# Fitting an antibody to a BON domain

How do you grip a surface made of small polar side chains, scattered charges and a run of prolines? Polar groups need partners to replace the water they lose, while prolines have no backbone NH to donate. This is the problem posed by a BON domain-containing protein from Niabella.

Target sequence: MIAFAAFVFALPACKGKSDADIKKDVDTKLATNPDFSGLTSDVKDGAVTITGTVKDDATKTAVDPAVKEVKGVKSVINEATVPPPPPPRLLQQPTA

Starting antibody Fv: VH: QVQLKESGPGLVAPSQSLSITCTVSGFSLTKYIVNWIRQPPGKGLEWLGMINRYGSTNYNSALKSRLSITKDNSKSQVFLKMNSLQTDDTARYYCARPDEGLKSPRLLAYWGQGTLVTVSA VL: DIQMTQTTSSLSASLGDRVTISCRASHDIGYYLNWYQQKPDGTLKLLIYYAYYLYSGVPSRFSGSGSGTDYSLTISNLEQEDVATYFCQQSAKKLATFGGGTKLEIK

Folding the sequences together gives this model.
């Protein structure tokens, strides 16, 4: 008879969040704010890297505290991008 | 230098699974995201999903239940699997990569040539 | 989801012409509008990113314009190599969506 009890004690009982669990919760947090809808997260050893696009610098700055609220997040690397301003010729009136 | 090339089965029967390999060169999969896009004949482009540098994935929600994207960094290969094929999954399938300087995961600067997959009885 | 509409599915023009291809988004996409060229053999390349900026190696006869929900690609001095289908794409959201394409032919 194979003792099933020998396999039970090998399972971790109460551990902190895995990186996959942290990513799930970060993605849920990002989904609650439509301004963050262009963002993608990745998690390694509790360090969260955010990439993708936001509309402006204020939105970019708001990402870090929102992600830090998620339990298990140890650090945030914010690589979100903001579009450059339109080229100067688009601010000029057409000439005749 | 940056190159992506798709290799797939060509013809697949309905209800079967599709497997396509994207082989990359000129860059490391540990540093760049790869996207998958398809184009049914005579139609537009549909984004399928992506895999980031750490192996995390995002999928088109309409197809999520049937898609799996994985990779092997050491072989420079990204894999697309799609289950439960229907005839309307007939398309040219592309892999594509963003430009490093722009850091936008969905801005597709480099494309493979695409591979045609026909789903037919 | 953001829907992208290119109401003109095909367009015929002469060499040397100026052509304009339109693209409309269902929601404001904040200049996150990109243009791609698909040659008849299926080859795709990025032409314009963030509505206005030419990607590396793209001829200056291509230009982009627009804001909010309405965007355009202009090709001046049309050349035979410009025979292609042109797609707009929004990259503002996780789900990147493309317009239906505009096929450009030389008559």
């Amino acid at each position: 008879m194979i003792a099933f009890a020998a396999f039970v004690f090998a399972l971790p009982a109460c551990k902190g969040k895995s990186d996959a669990d942290i990513k799930k919760d970060v993605d849920t947090k990002l989904a609650t704010n439509p301004d963050f809808s262009g963002l993608t997260s990745d998690v390694k050893d509790g360090a969260v890297t955010i990439t993708g696009t936001v509309k402006d610098d204020a939105t970019k700055t708001a990402v870090d505290p929102a992600v830090k609220e998620v339990k298990g997040v140890k650090s945030v690397i914010n690589e979100a991008t903001v579009p450059p301003p339109p080229p100067p010729r688009l601010l000029q009136q057409p000439t005749a | 230098q940056v190159q992506l090339k798709e290799s797939g089965p060509g013809l697949v029967a309905p209800s079967q699974s599709l497997s396509i390999t994207c082989t990359v060169s000129g860059f490391s999969l540990t540093k760049y995201i790869v996207n998958w896009i398809r184009q049914p004949p005579g139609k537009g482009l549909e984004w399928l999903g992506m895999i980031n540098r750490y192996g995390s994935t995002n999928y088109n929600s309409a197809l999520k239940s049937r898609l799996s994207i994985t990779k092997d960094n050491s072989k420079s290969q990204v894999f697309l699997k799609m289950n439960s094929l229907q005839t309307d999954d007939t398309a040219r399938y592309y892999c594509a990569r963003p430009d490093e300087g722009l850091k936008s995961p969905r801005l597709l600067a480099y494309w493979g040539q695409g591979t045609l997959v026909t789903v037919s009885a | 989801d953001i829907q992208m509409t290119q109401t003109t599915s095909s367009l015929s023009a002469s060499l040397g012409d100026r052509v304009t291809i339109s693209c409309r988004a269902s929601h404001d996409i904040g200049y996150y509008l990109n243009w791609y060229q698909q040659k008849p053999d299926g080859t795709l390349k990025l032409l314009i990113y963030y509505a206005y900026y030419l990607y590396s190696g793209v001829p200056s006869r291509f230009s982009g314009s627009g804001s909010g929900t309405d965007y355009s690609l202009t090709i001046s001095n049309l050349e035979q190599e410009d025979v292609a289908t042109y797609f707009c794409q929004q990259s503002a959201k996780k789900l990147a969506t493309f317009g239906g394409g505009t096929k450009l032919e030389i008559k």

Every structure and every shift in binding described here comes from computation, with no measurement to confirm it. Binder residues are labelled heavy or light, and numbering is sequential along each chain. Each design modifies the parent sequence, the best so far, and replaces it only by improving on it.

## The proline stretch and neighbouring loops

Judge light Y32V with light Y50S: does binding to the target drop? Prediction: no, it holds about steady, and the parent sequence stays.

In CDR-L1, valine keeps the contact with target T53 but loses V54, P83 and the tyrosine's backbone hydrogen bonds. In CDR-L2, serine retains only target P84. New interactions, including a salt bridge from light K94 to target D27, may compensate.

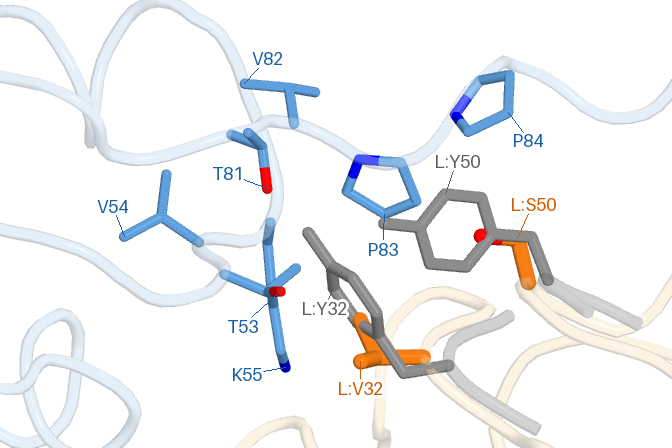
Light Y32V and Y50S near target T53, V54, P83 and P84, with old side chains gray, new ones orange and target residues blue. These views use one predicted model apiece and draw its polar contacts as dashes; the description keeps to bonds found in a majority of the models.

Does heavy P105K with light S91M reduce affinity for the target? Prediction: yes, it reduces it.

In the parent sequence, heavy P105 in CDR-H3 rests against target G52, and the backbone of light S91 in CDR-L3 hydrogen-bonds to target T53. The variant cannot be placed reliably. Longer side chains may crowd these close approaches, but neither substitution can be blamed alone.

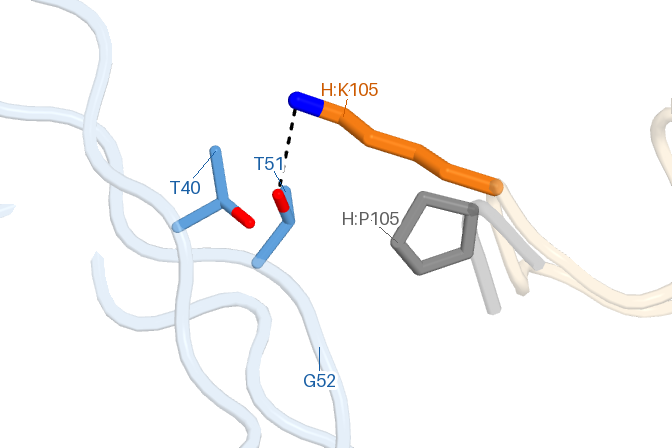
Heavy P105K beside target T40, T51 and G52.

## The heavy-chain loops and the target's strands

Would heavy N52R with heavy P105N be a step backward? Prediction: yes, binding worsens.

Heavy N52 in CDR-H2 starts out hydrogen-bonded to target D42. Arginine might seem a natural partner for that acid, but no dependable binding mode emerges. Its bulk, or the loss of proline's rigidity in CDR-H3, could be responsible.

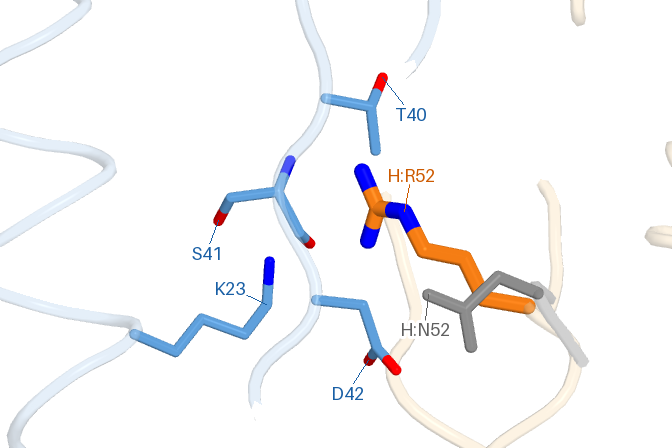
Heavy N52R, overlaid on the parent's pose, near target K23, T40 and D42.

How would you characterise the effect of heavy Y54D on binding? Prediction: unfavourable, as binding suffers.

This CDR-H2 tyrosine lies against target D42 and K44. Aspartate removes the ring and brings a negative charge near D42. Lost packing and repulsion are both plausible, although the variant's own contacts are uncertain.

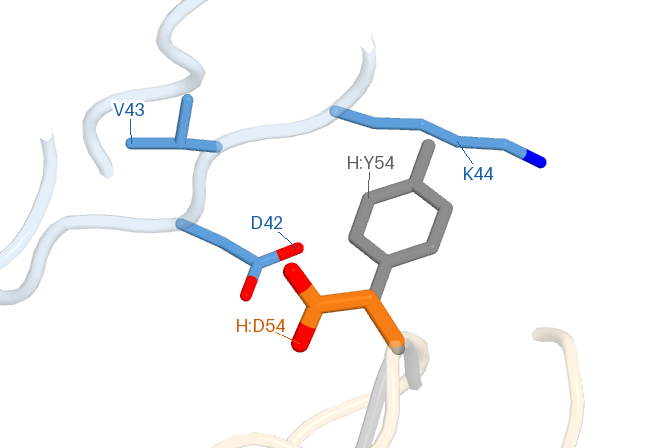
Heavy Y54D, overlaid on the parent's pose, near target D42, V43 and K44.

Would you expect heavy P105L with light Y50S to help the binder engage? Prediction: no, it should hinder engagement.

The proline facing target G52 and the ring against target P83 and P84 both go, and the modelled docking becomes unreliable. Every design replacing heavy P105 has fared worse, which suggests that proline suits this spot, though each carries another substitution.

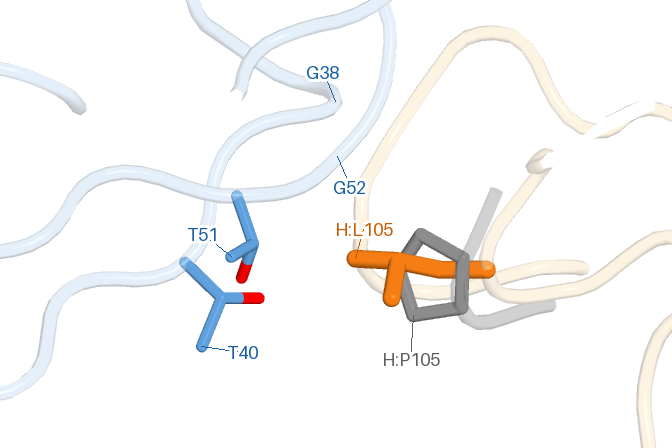
Heavy P105L near target G38, T40, T51 and G52.

## The aromatic residues around the site

Judge light G30Y: does binding drop? Prediction: no, it climbs, and this design becomes the parent sequence.

The CDR-L1 glycine only grazes target P83, whereas tyrosine leans on target K55. An aromatic ring can cover the hydrocarbon part of a lysine, which probably explains the gain, even though heavy N52 loses its packing against target D42.

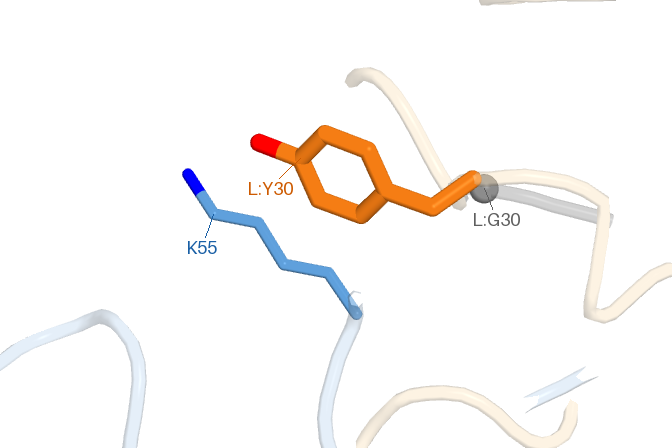
Light G30Y beside target K55.

Does light Y30G with light Y31F reduce affinity? Prediction: yes, it does.

Glycine removes the new ring from target K55, while phenylalanine strips the hydroxyl from the CDR-L1 residue touching target P86. The variant has no trustworthy pose. Undoing the previous gain could be enough to explain this, so the effect of light Y31F remains open.

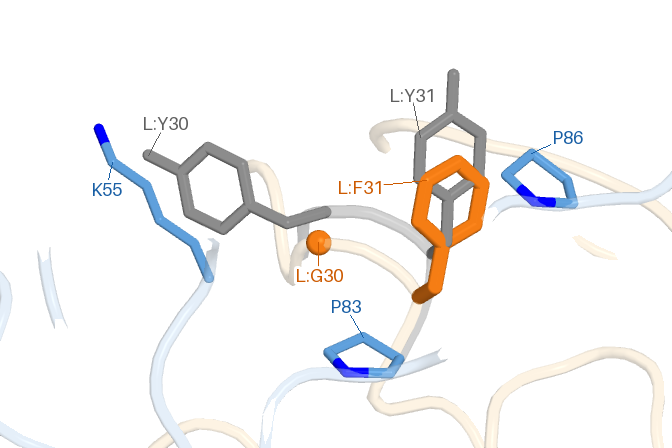
Light Y31F and Y30G near target K55, P83 and P86.

Would heavy Y54F with heavy S56R set the binder back? Prediction: yes, binding worsens.

In this parent sequence, heavy Y54 touches target D42 and T49; phenylalanine keeps only D42. Nearby in CDR-H2, arginine replaces serine's hydrogen bond to target D42 with a salt bridge. A charge pair does not always repay the cost of ordering and dehydrating a long side chain, though either substitution could contribute here.

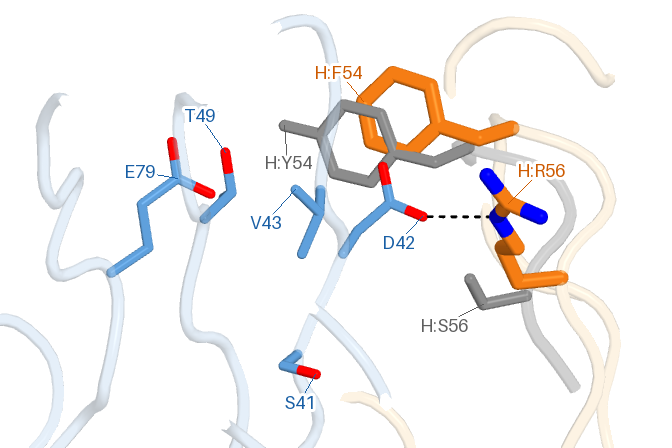
Heavy S56R and Y54F near target D42, T49 and E79.

What is the effect of light Y50G with light S91D on binding? Prediction: strongly unfavourable, as binding suffers badly.

Glycine deletes the ring lying against target P84, and aspartate adds a charge where the light-chain backbone bonds to target T53. With no credible arrangement to inspect, lost packing and an unpaired charge remain only possible causes.

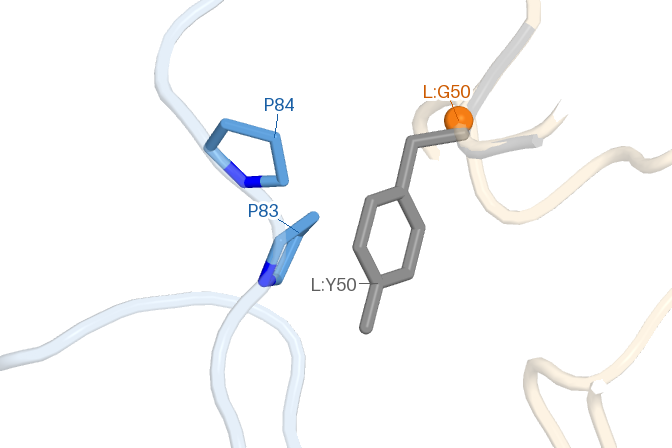
Light Y50G, overlaid on the parent's pose, beside target P83 and P84.

Would you expect light Y52I to help? Prediction: no, it should hinder engagement.

Both tyrosine and isoleucine meet target P87 from CDR-L2, so the contacts do not explain the decline. Perhaps a flat aromatic face fits a proline ring better than a branched side chain does.

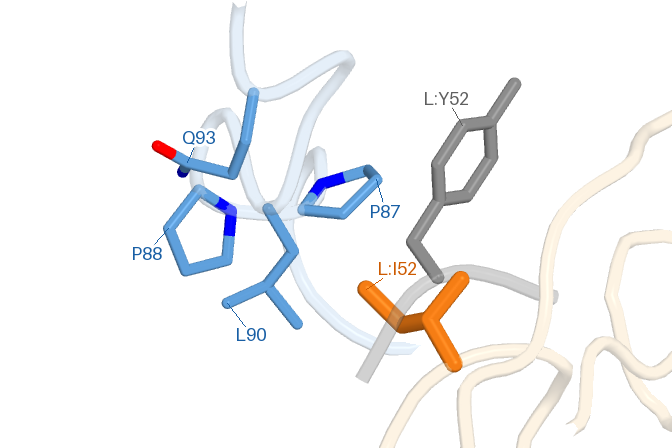
Light Y52I near target P87, P88 and L90.

## The contacts around target T53 and D42

Judge heavy Y54F with light A92Y: does binding drop? Prediction: no, it climbs sharply, and both substitutions enter the parent sequence.

In CDR-L3, light Y92 keeps alanine's backbone hydrogen bond to target T53 and adds packing against V54 and K55. Target T53 also gains a bond from heavy R106 while losing that from light S91. Heavy F54 still touches target D42 and T49. The added light-chain ring seems the likelier source of the gain, but it is not tested alone.

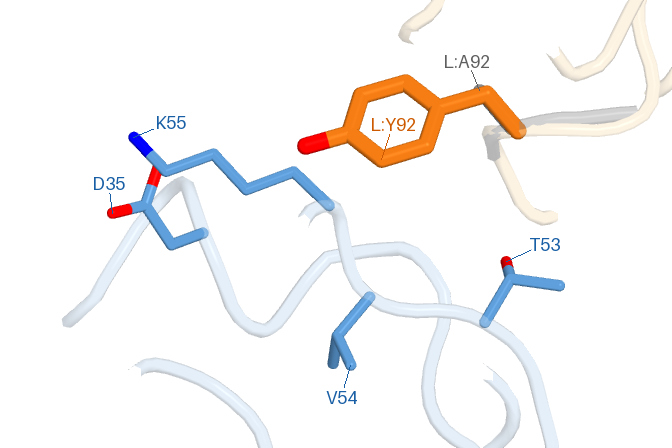
Light A92Y near target D35, T53, V54 and K55.

Does light Y30G with light Y32L reduce affinity? Prediction: yes, it reduces it greatly.

Glycine scarcely reaches target K55. Leucine still meets target T53 and P83, but loses the V54 packing and the bonds to the V54 and T81 backbone. Light Y92 and heavy R106 also lose their bonds to target T53, although heavy S104 gains one. The CDR-L1 rings may help seat their neighbours in this parent sequence; the tolerance of light Y32V in an earlier pairing suggests that context matters.

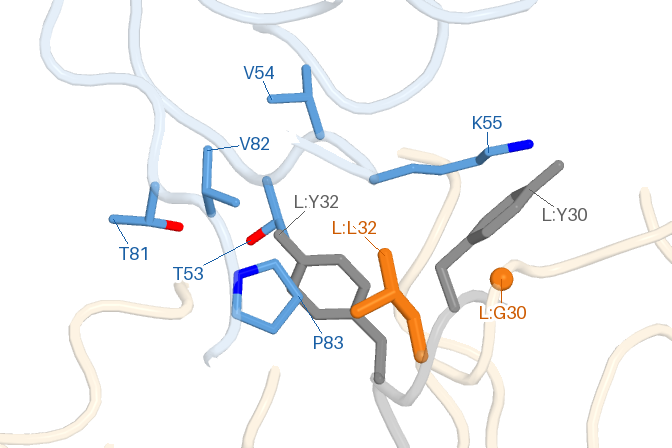
Light Y32L and Y30G near target T53, V54, K55 and P83.

Would heavy S56I be a step backward? Prediction: yes, a large one, with much worse binding.

Isoleucine touches target K23 but cannot reproduce serine's hydrogen bond to target D42. Farther away, light Y50 slips off target P83 and light Y92 off target V54. Together with the arginine design, this suggests that heavy position 56 needs to be both small and polar.

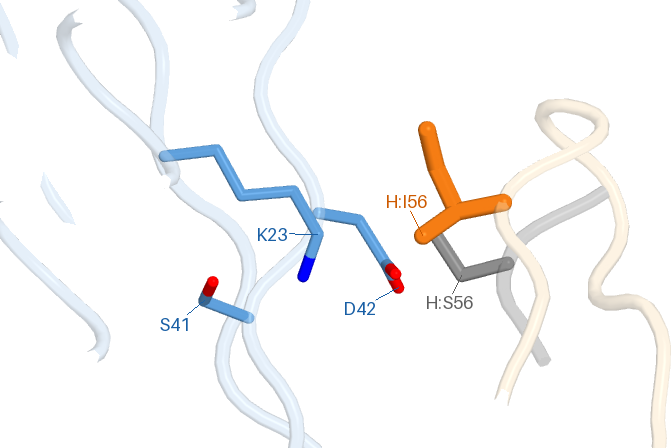
Heavy S56I near target K23, S41 and D42.

How would you characterise heavy R106T with light S91N? Prediction: unfavourable, with weaker binding.

From CDR-H3, heavy R106 hydrogen-bonds to target T53 and the backbone of G38; threonine makes no lasting contact. Light N91 gains a backbone bond to target T53, which serine only brushes. That apparently cannot make up for losing arginine's reach, though the effects are not separated.

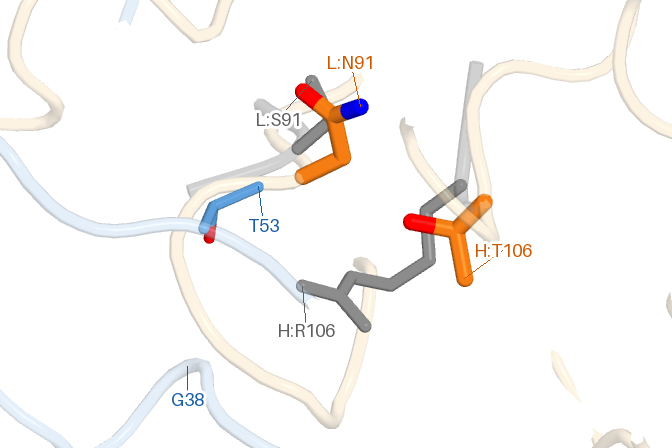
Heavy R106T and light S91N beside target G38 and T53.

Would you expect light Y32F with light L95H to help the binder engage? Prediction: yes, it should help, and both are carried into the parent sequence.

Phenylalanine gives up tyrosine's hydrogen bonds to the target backbone, yet keeps T53, V54 and P83 and extends its packing to T81 and V82. A snugger fit may outweigh the lost bonds. Neither leucine nor histidine at light 95, in CDR-L3, contacts the target consistently, but an indirect contribution is possible.

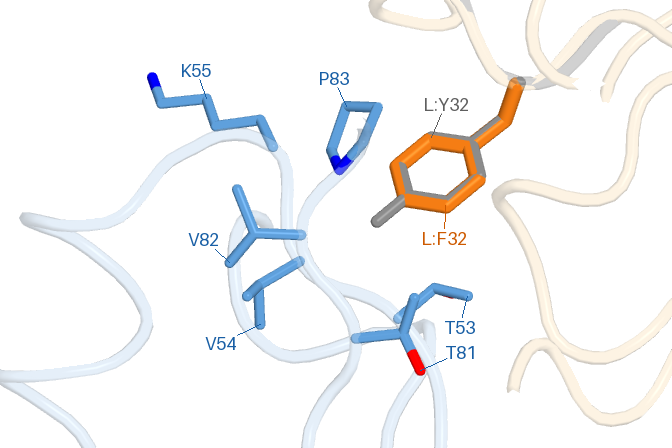
Light Y32F among target T53, V54, T81, V82 and P83.

## CDR-L1 and the CDR3 loops

Judge light Y31M with light S91T: does binding drop? Prediction: yes, it drops.

Methionine still touches target P86, and light T91 gains a backbone bond to target T53. However, heavy R106 loses its bond to target T53, light K94 its bond to the target L39 backbone, and light Y50 its contact with target P83. These scattered losses suggest a shifted fit, which either substitution could cause.

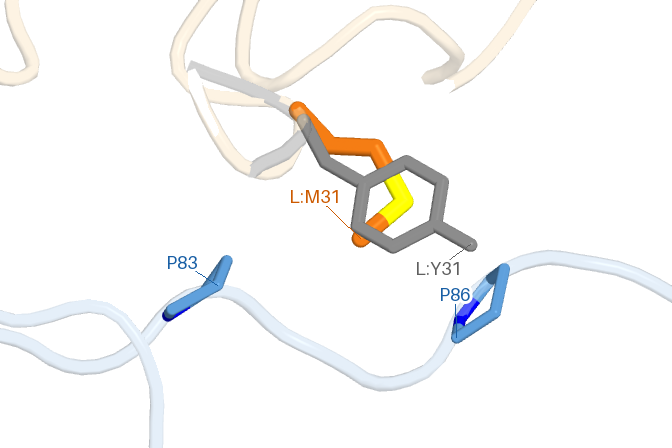
Light Y31M beside target P83 and P86.

Does heavy G101P with heavy S104N reduce affinity? Prediction: no, it leaves it about as is, so the parent sequence stays.

In CDR-H3, heavy position 101 has no persistent target contact either way, and asparagine at heavy 104 skims target T53 and T81 just as serine does. Heavy L102 now meets target E79 and light K94 meets target S37, while light Y50 leaves target P83. These changes may roughly cancel.

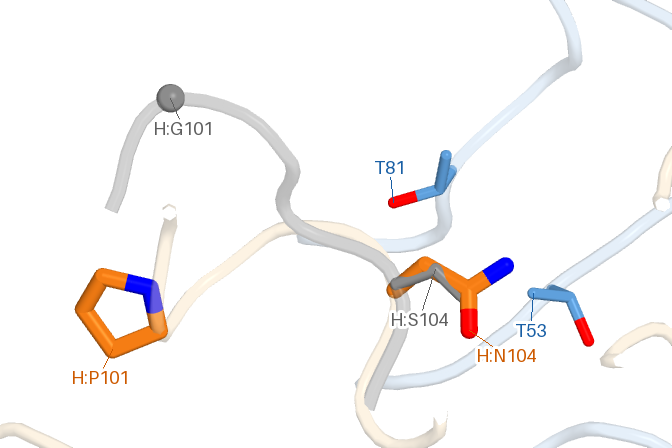
Heavy S104N and G101P near target T53 and T81.

## The whole interface

The best design carries heavy Y54F and light G30Y, Y32F, A92Y and L95H. It is predicted to bind far better than the starting antibody, and its interface is modelled with confidence.

Best sequence: VH: QVQLKESGPGLVAPSQSLSITCTVSGFSLTKYIVNWIRQPPGKGLEWLGMINRFGSTNYNSALKSRLSITKDNSKSQVFLKMNSLQTDDTARYYCARPDEGLKSPRLLAYWGQGTLVTVSA VL: DIQMTQTTSSLSASLGDRVTISCRASHDIYYFLNWYQQKPDGTLKLLIYYAYYLYSGVPSRFSGSGSGTDYSLTISNLEQEDVATYFCQQSYKKHATFGGGTKLEIK

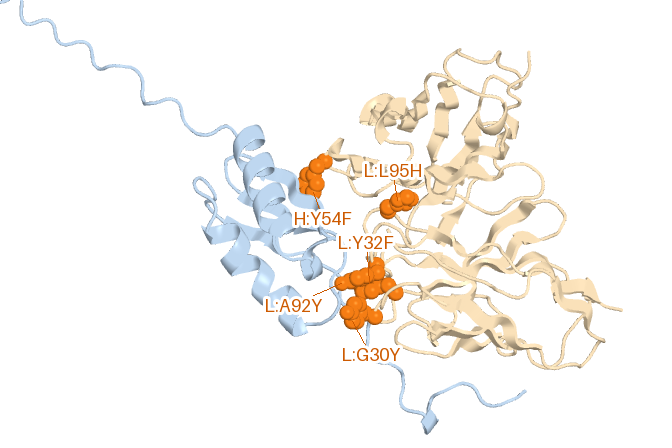
The whole final complex, with the target pale blue, the binder pale orange and side chains that differ from the start as orange spheres.

So what does this target want? The predictions favor an aromatic light-chain surface: tyrosines at light 30 and 92 against target K55, phenylalanine at light 32 between the target's T53 and T81 loops, and tyrosines at light 31, 50, 52 and 53 along the prolines. Single substitutions support light Y30 and Y52; the others rest on paired changes or modelled contacts.

On the heavy chain, they favor compact hydrogen-bonding residues, N52 and S56, facing target D42, with an aromatic ring at heavy 54. They also favor keeping heavy P105 against target G52 and the long heavy R106 reaching target G38 and T53. The salt bridge from heavy R53 to target E79, and the contacts of light K93 and K94 with target S37 through L39, appear in the model but are not tested by substitution.

The predictions argue against an acid at heavy 54, a bulky side chain at heavy 56, and stripping rings from the light chain. No design that changes light S91 improves on its parent sequence, so serine remains the favored choice there.